The target is a DUF7674 domain-containing protein from Nocardioides, possibly a single domain of it.

Target sequence: MSDEYQAFIDAVLEAAPEVGDALRAQGEDTAPDLEIPVLWLGLVGRAVATCLPRMSPDVASRVFGTVEHHLAHGSESMSTAVATGFLESVAGAVSADRLAPDLLAGVLGPESRAYIDAWDQFTLGRSSLEGS

Starting minibinder sequence: SSSFEEFLREVAQAAGDVMYGHLKFYPEAVPKNPEKVKAFMKEPIRNMLAHKYGVPEELLEDAIEFVADVAYEVVLEKLAQ

Structure prediction before any mutation:
Amino acid sequence: MSDEYQAFIDAVLEAAPEVGDALRAQGEDTAPDLEIPVLWLGLVGRAVATCLPRMSPDVASRVFGTVEHHLAHGSESMSTAVATGFLESVAGAVSADRLAPDLLAGVLGPESRAYIDAWDQFTLGRSSLEGS
Amino acid sequence: SSSFEEFLREVAQAAGDVMYGHLKFYPEAVPKNPEKVKAFMKEPIRNMLAHKYGVPEELLEDAIEFVADVAYEVVLEKLAQ
Repeated sequence: MSDEYQAFIDAVLEAAPEVGDALRAQGEDTAPDLEIPVLWLGLVGRAVATCLPRMSPDVASRVFGTVEHHLAHGSESMSTAVATGFLESVAGAVSADRLAPDLLAGVLGPESRAYIDAWDQFTLGRSSLEGS
Repeated sequence: SSSFEEFLREVAQAAGDVMYGHLKFYPEAVPKNPEKVKAFMKEPIRNMLAHKYGVPEELLEDAIEFVADVAYEVVLEKLAQ
């Protein structure tokens, strides 16, 4: 369990070191908080959403490819924490007008997009990403 | 009103059922960290109340607090079976 969370953040920081700076600016540690890791993944999602407008396409693809990989292939607890922590947090950034919908829609893998659409249906009654 | 409170309790039950799915892996830590867990719930609760259900802004902060409190108790109940 702890190895999965560490592997996740290591891959994100390798692709996008600026996410580490954003986490520290939020007052957060780049090491996983394993007591309730979903809360920490929410903070990582917020940091990524802050950085995303300035990421190159290749960097964004590597970050969200990592997200898609752990969502699709992680343990049940890891996959759930990626969805409910990280993905709900970036969806929240769109809903709060902190992140452009088209920018997020353009980087999501298919499992990640499906999760956010379902989450938006629950919280908003509509997709925040629909309508290109 | 009692009608508005009944509505908020229904939202809280729905939110608590969903949040149990988010938090079921942490049965020891969730009861020990009520403020962190409630803080985690409040953004989705705000979005539901404001954007799905159109709760007026002047009622929104109190409604969020009430719904988060009740949803947290729903999560605790489900964790305890």

All structures and binding outcomes here are computed predictions, not experimental measurements.

The first variant, F25H+Y26V, changes two aromatic residues in a binder loop. F25 rests against target E76, S77 and T80, and Y26 against target I36, P37 and V38. Evaluating the pair suggests poorer binding than the starting design, which is retained. H25 makes no lasting contact, V26 only grazes the target, and binder F40 loses target V38. The smaller side chains probably cannot cover the same surface.

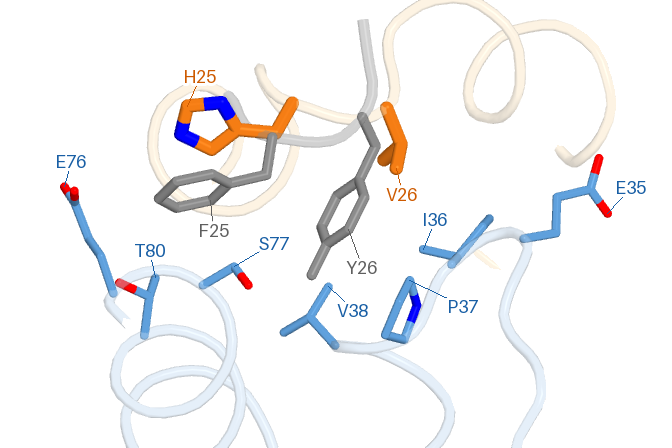
Binder Y26V+F25H near target I36, P37, V38, E76, S77 and T80, with old side chains gray, new ones orange and target residues blue. Throughout, dashed lines are the polar contacts of just the one model drawn; the discussion ignores those that don't recur across predictions.

F40R+E43V+N47D alters the binder's second helix, where F40 touches target V38 and L39, E43 forms a salt bridge with target R98, and N47 meets target L124. Given these mutations, binding is expected to be about the same, and the starting design stays. R40 trades target V38 for a salt bridge to E88 and a hydrogen bond to the T84 backbone. D47 gains a hydrogen bond to target S95, while V43 loses the salt bridge. Gains and losses may cancel.

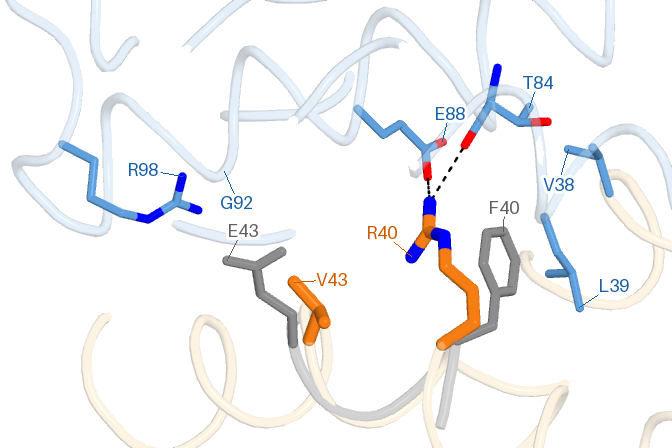
Binder F40R+E43V with target V38, L39, T84, E88 and R98.

V30I+N47D pairs the same change beside target L124 with one at loop residue V30, which just reaches target I36. This variant is predicted to strengthen binding and becomes the best design so far. The larger I30 settles against target I36, D47 again bonds to target S95, and binder M48 gains a backbone hydrogen bond with target T123. Either mutation could contribute, and here the S95 bond comes without sacrificing binder F40 or E43.

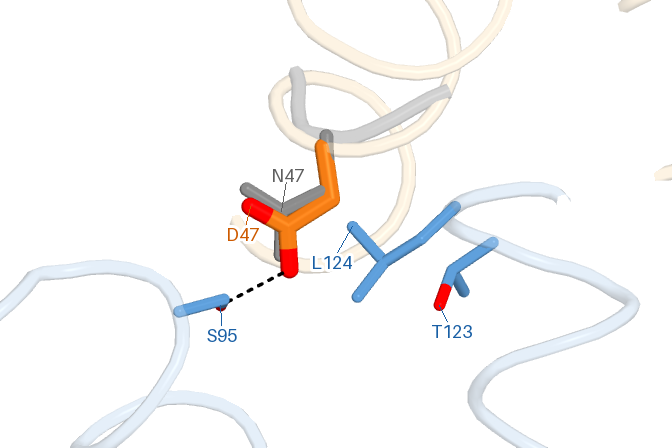
Binder N47D with target S95, T123 and L124.

V18I+K32L+N33S changes first-helix V18, which contacts target W119 and F122, and two loop residues: K32, with no stable partner, and N33, against target I36. With these mutations, the modelled binder may well bind less avidly, and they are dropped. I18 keeps its partners and L32 finds none, but S33 largely withdraws from target I36, and binder K24 loses its salt bridge to target E76. These losses may explain the decline.

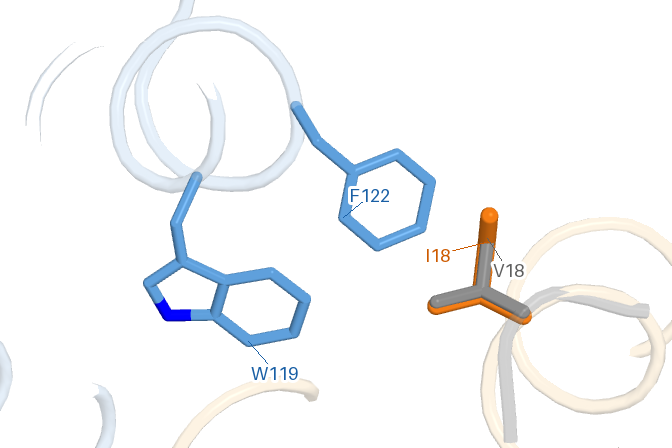
Binder V18I with target W119 and F122.

F4L+Q13E changes two first-helix residues that make no persistent target contact. Adding them should make little difference to predicted binding, and the best design so far stands. Neither new side chain engages the target, consistent with positions outside the interface.

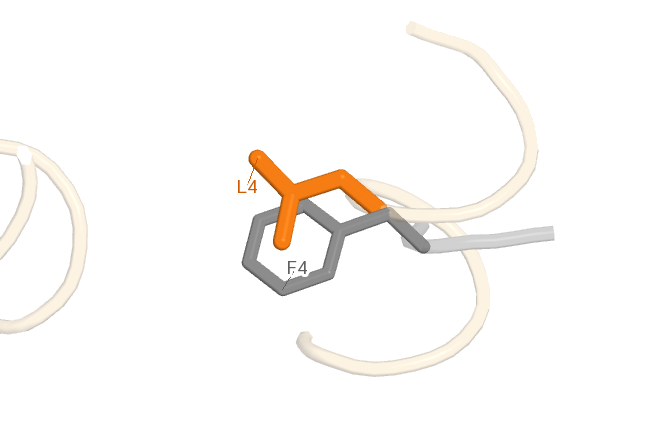
Binder F4L, with no target residue close enough to be drawn.

L23E+F40L+K52T spans both helices. L23 brushes target V38 and L39, and F40 sits against them. K52 hydrogen-bonds to the backbone of target F122 and lies along T123, L124 and G125. The predicted verdict is a severely impaired binder, and the variant is discarded. The complex cannot be modelled reliably, so its contacts are unknown. A charge beside a hydrophobic patch, the loss of an aromatic ring and a shorter side chain at position 52 are all plausible causes.

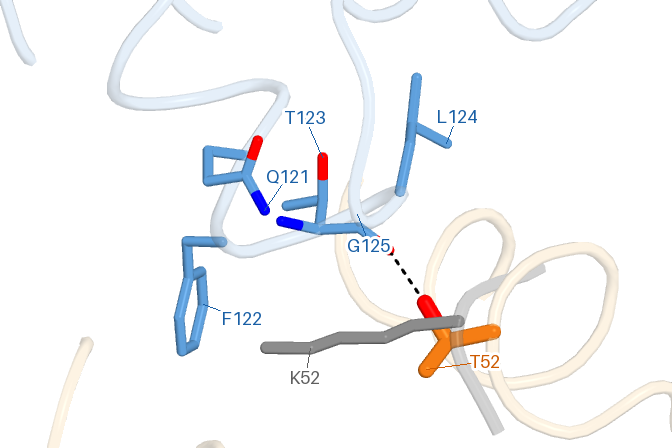
Binder K52T with target residues Q121 to G125.

V18L+A29I+D47N enlarges V18, against target W119 and F122, and loop residue A29, against target E35 and I36. It also reverts D47, the partner of target S95 and L124. Evaluation suggests far poorer binding, so the best design so far is unchanged. L18 and I29 keep their neighbours, while N47 loses the S95 hydrogen bond, perhaps because an amide is a weaker acceptor than a carboxylate. That loss may not explain so large a drop, and crowding by the bulkier residues remains possible.

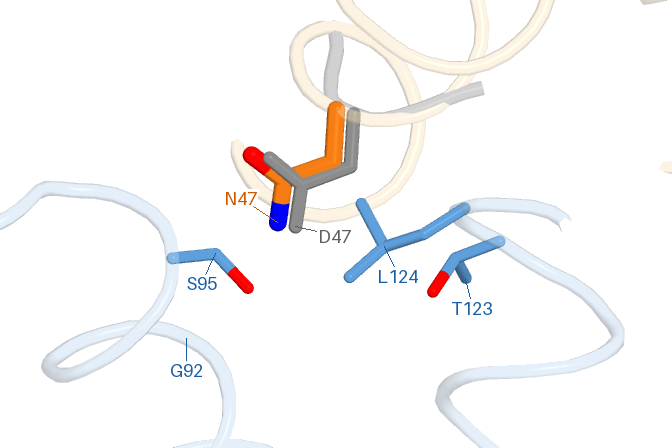
Binder D47N with target G92, S95, T123 and L124.

A14L+Y26I replaces first-helix A14, at the edge of target F122, and Y26, which covers target I36, P37 and V38. Given this pair, binding is expected to diminish, and neither mutation is kept. L14 still hardly reaches the target, and I26 retains only I36. Binder N33 gains a hydrogen bond to target E35, but binder A29 and I30 leave target I36, and the K24 salt bridge opens. The tyrosine may help position the whole loop.

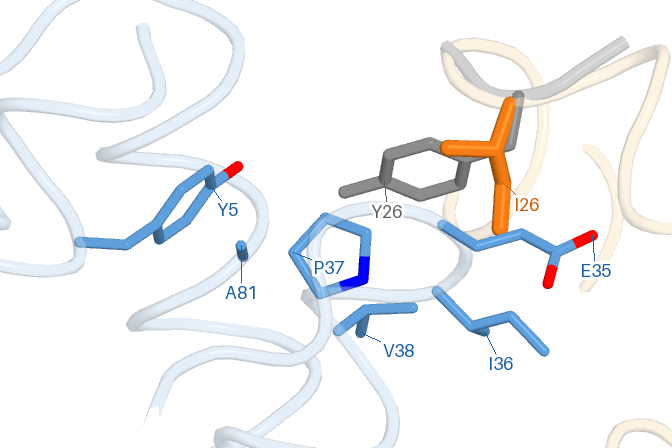
Binder Y26I with target Y5, I36, P37 and V38.

Y26W+F40H+D47E changes that tyrosine again, along with F40, against target V38 and L39, and D47, bonded to target S95. The variant is predicted to weaken binding and is set aside. W26 exchanges target I36 for A81, H40 keeps only target L39, and E47 makes glancing contacts without the hydrogen bond. The K24 salt bridge is also lost. Glutamate preserves the charge, so the bond to S95 seems to depend on side-chain length as well.

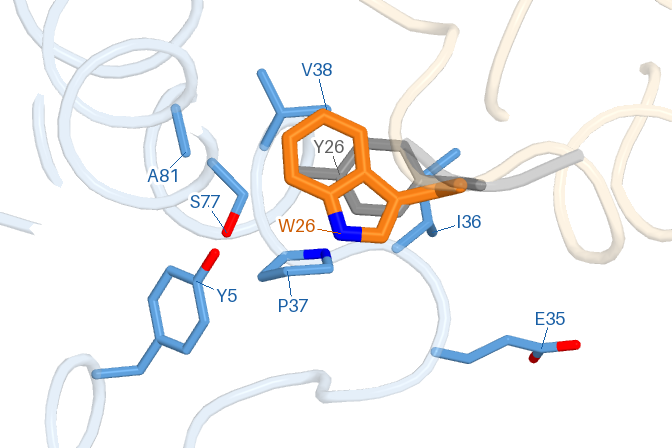
Binder Y26W with target I36, P37, V38 and A81.

H22R+M48F changes one residue in each helix. H22 touches target T84 and hydrogen-bonds to E88, while M48 lies against target F122 and T123. With both mutations, the modelled binder may well hold the target less firmly, and they are not retained. R22 forms a salt bridge with target E88, but F48 loses the backbone hydrogen bond to target T123, and binder K24 parts from target E76. The larger side chains may disturb the fit more than the new charge pair repays.

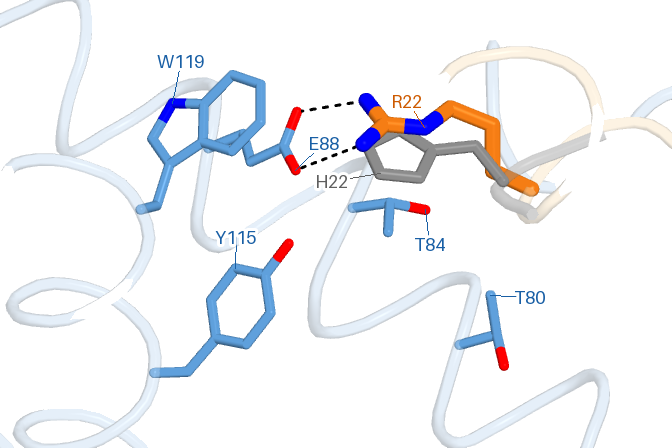
Binder H22R with target T80, T84, E88, Y115 and W119.

A15F+N33Y+A39K enlarges first-helix A15, which skims target F122, loop residue N33, against target I36, and second-helix A39, which has no regular partner. Adding these mutations should make predicted binding tighter, and the variant becomes the best design so far. F15 rests on target F122, Y33 meets target P32 and hydrogen-bonds to E35, and K39 forms a salt bridge with target E28. Binder M19, Y26 and K32 also engage target W119, Y5 and E35, respectively. Aromatic packing and charge complementarity probably both help, although their shares cannot be separated.

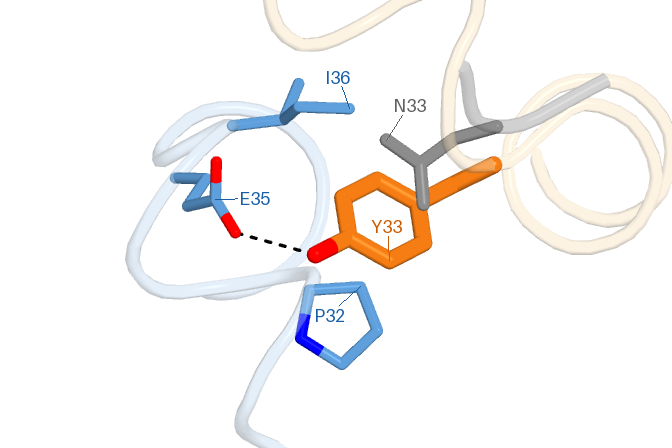
Binder N33Y with target P32, E35 and I36.

L23I+K36A+P44I changes L23, now marginally touching target I36 and L39, and two second-helix residues. K36 contacts target P32, bonds to the D29 backbone and forms a salt bridge with D33, while P44 sits against target W119. The predicted verdict is an impaired binder, and the variant is dropped. I23 reaches target V38 and I44 keeps W119, but A36 retains only target P32. Losing the lysine's polar interactions is a likely cost, alongside contacts lost by binder M19, K24 and E43.

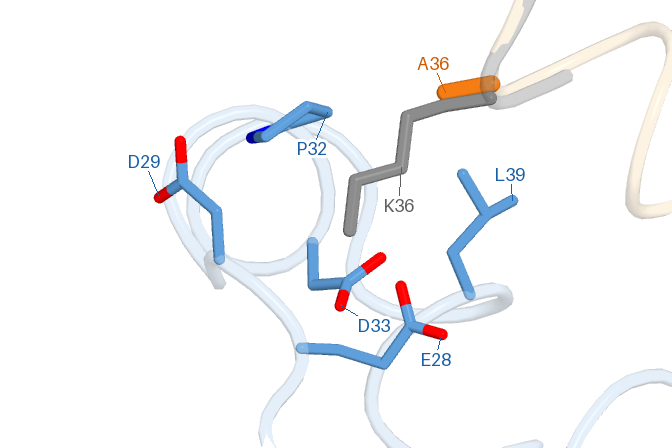
Binder K36A with target E28, D29, P32 and D33.

L23I+K39E repeats the change near target I36 and L39 and reverses the charge that faces target E28. Evaluating it suggests poorer binding, leaving the best design so far in place. E39 has no stable partner and is probably repelled by the acidic target loop. I23 again meets target V38, and binder M19 and K24 again lose their partners, so the isoleucine may carry its own cost.

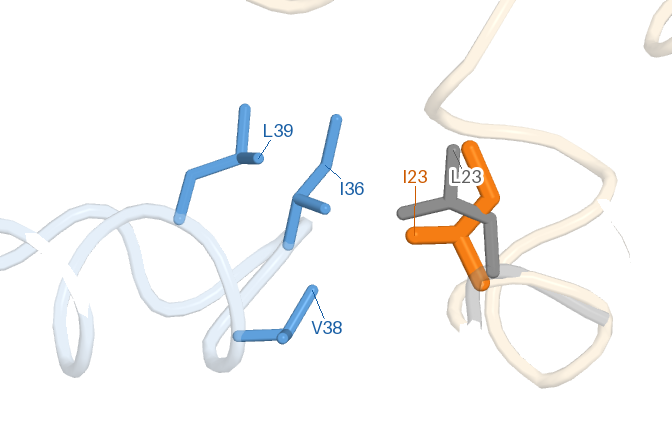
Binder L23I with target I36, V38 and L39.

F15D+I30W+K36R replaces F15, against target F122, I30, against target I36, and K36, which spans target D29, P32 and D33. Given these mutations, diminished binding is expected, and none is carried forward. D15 and W30 scarcely reach their former partners. R36 keeps the salt bridge to target D33 and touches L39, but loses D29 and P32. Aspartate probably suits the aromatic surface poorly, and tryptophan may be too bulky for its site.

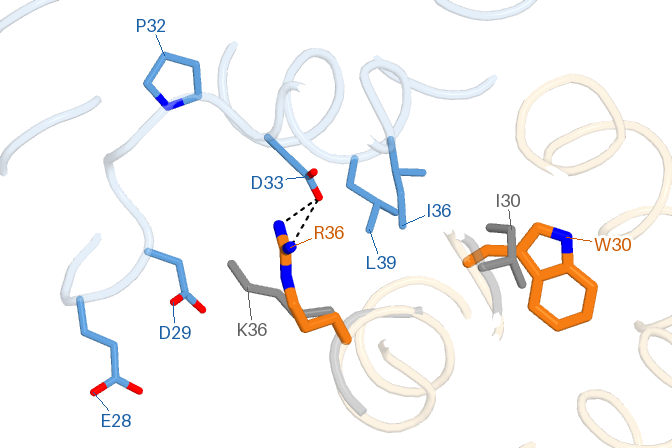
Binder K36R+I30W with target D29, P32, D33, I36 and L39.

L23F+I30V enlarges L23, in light contact with target I36 and L39, and returns I30, against target I36, to valine. The pair is predicted to strengthen binding and becomes the best design so far. F23 covers target I36, V38 and L39, while V30 only grazes I36. The ring plausibly fills this hydrophobic patch better than leucine or isoleucine, and the smaller valine may give it room, but neither mutation is tested alone.

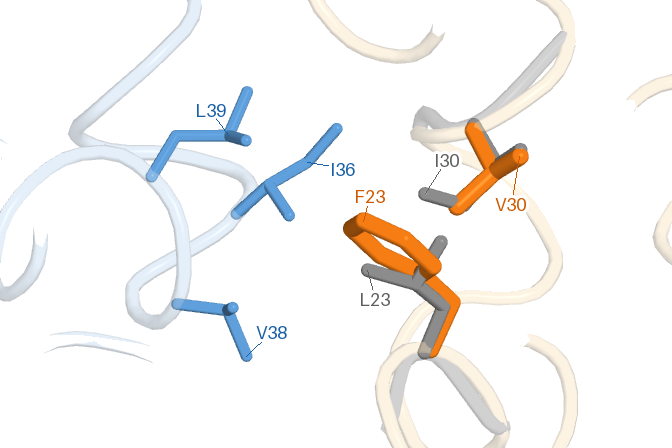
Binder L23F+I30V with target I36, V38 and L39.

M48L+K52R makes two conservative changes in the second helix. M48 touches target F122 and T123, and K52 bonds to the F122 backbone while lying along T123 to G125. Adding them should leave predicted binding much as it is, and they are not adopted. L48 loses target F122 but gains a backbone hydrogen bond with T123, and R52 preserves the bond to F122. Similar chemistry probably explains the tolerance.

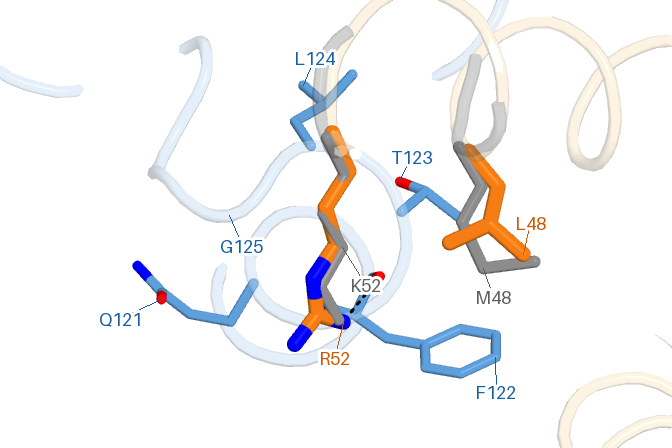
Binder K52R+M48L with target residues Q121 to G125.

Y26I+V30L replaces Y26, which hydrogen-bonds to target Y5 and covers I36, P37 and V38, and V30, at the margin of target I36. With this pair, the modelled binder may well bind less avidly, and the variant is rejected. I26 keeps only target I36, and L30 makes no lasting contact. Binder K36 also loses its bond to target D29, and K39 its salt bridge to target E28, again suggesting that the tyrosine supports contacts beyond its own.

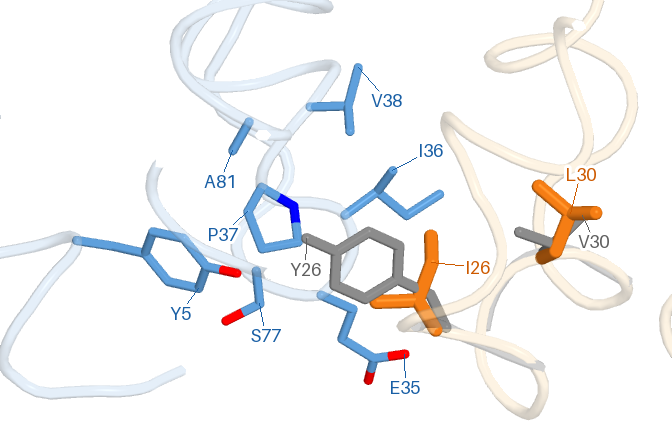
Binder Y26I+V30L with target Y5, I36, P37 and V38.

The best design overall carries A15F+L23F+N33Y+A39K+N47D, with position 30 back at its original valine. It is predicted to bind far better than the starting design, and its interface is modelled with confidence.

Final sequence: SSSFEEFLREVAQAFGDVMYGHFKFYPEAVPKYPEKVKKFMKEPIRDMLAHKYGVPEELLEDAIEFVADVAYEVVLEKLAQ

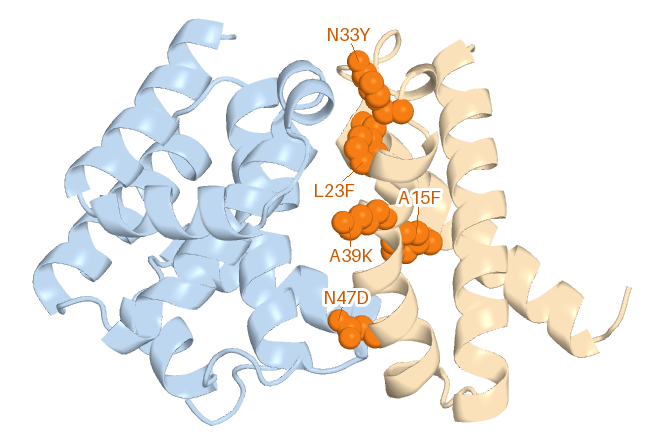
The final complex, with the target pale blue, the binder pale orange and side chains that differ from the start as orange spheres.

Because the mutations come in groups, preferences at single positions remain inferences. The predictions favor aromatic binder residues F23, Y26 and F40 over the hydrophobic target stretch from I36 to L39, flanked by binder F25 against target E76, S77 and T80, and Y33 against target P32 and E35. A second target surface, formed by W119, F122 and T123, suits the nonpolar binder residues F15, V18, M19, P44 and M48.

Around these patches, the predictions favor binder lysines at 24, 32, 36 and 39 facing acidic target residues E76, E35 and E28, and binder E43 facing target R46 and R98. They also favor hydrogen bonds from binder H22, D47 and K52 to target E88, S95 and the F122 backbone, respectively, and they tolerate M48L+K52R. They disfavor variants that replace Y26, place acidic residues at binder positions 15, 23 or 39, replace K36 with alanine or arginine, or exchange D47 for asparagine or glutamate. Loss of the salt bridge between binder K24 and target E76 repeatedly accompanies weaker predicted binding, so added bulk appears most useful where it fills an open surface and leaves existing contacts intact.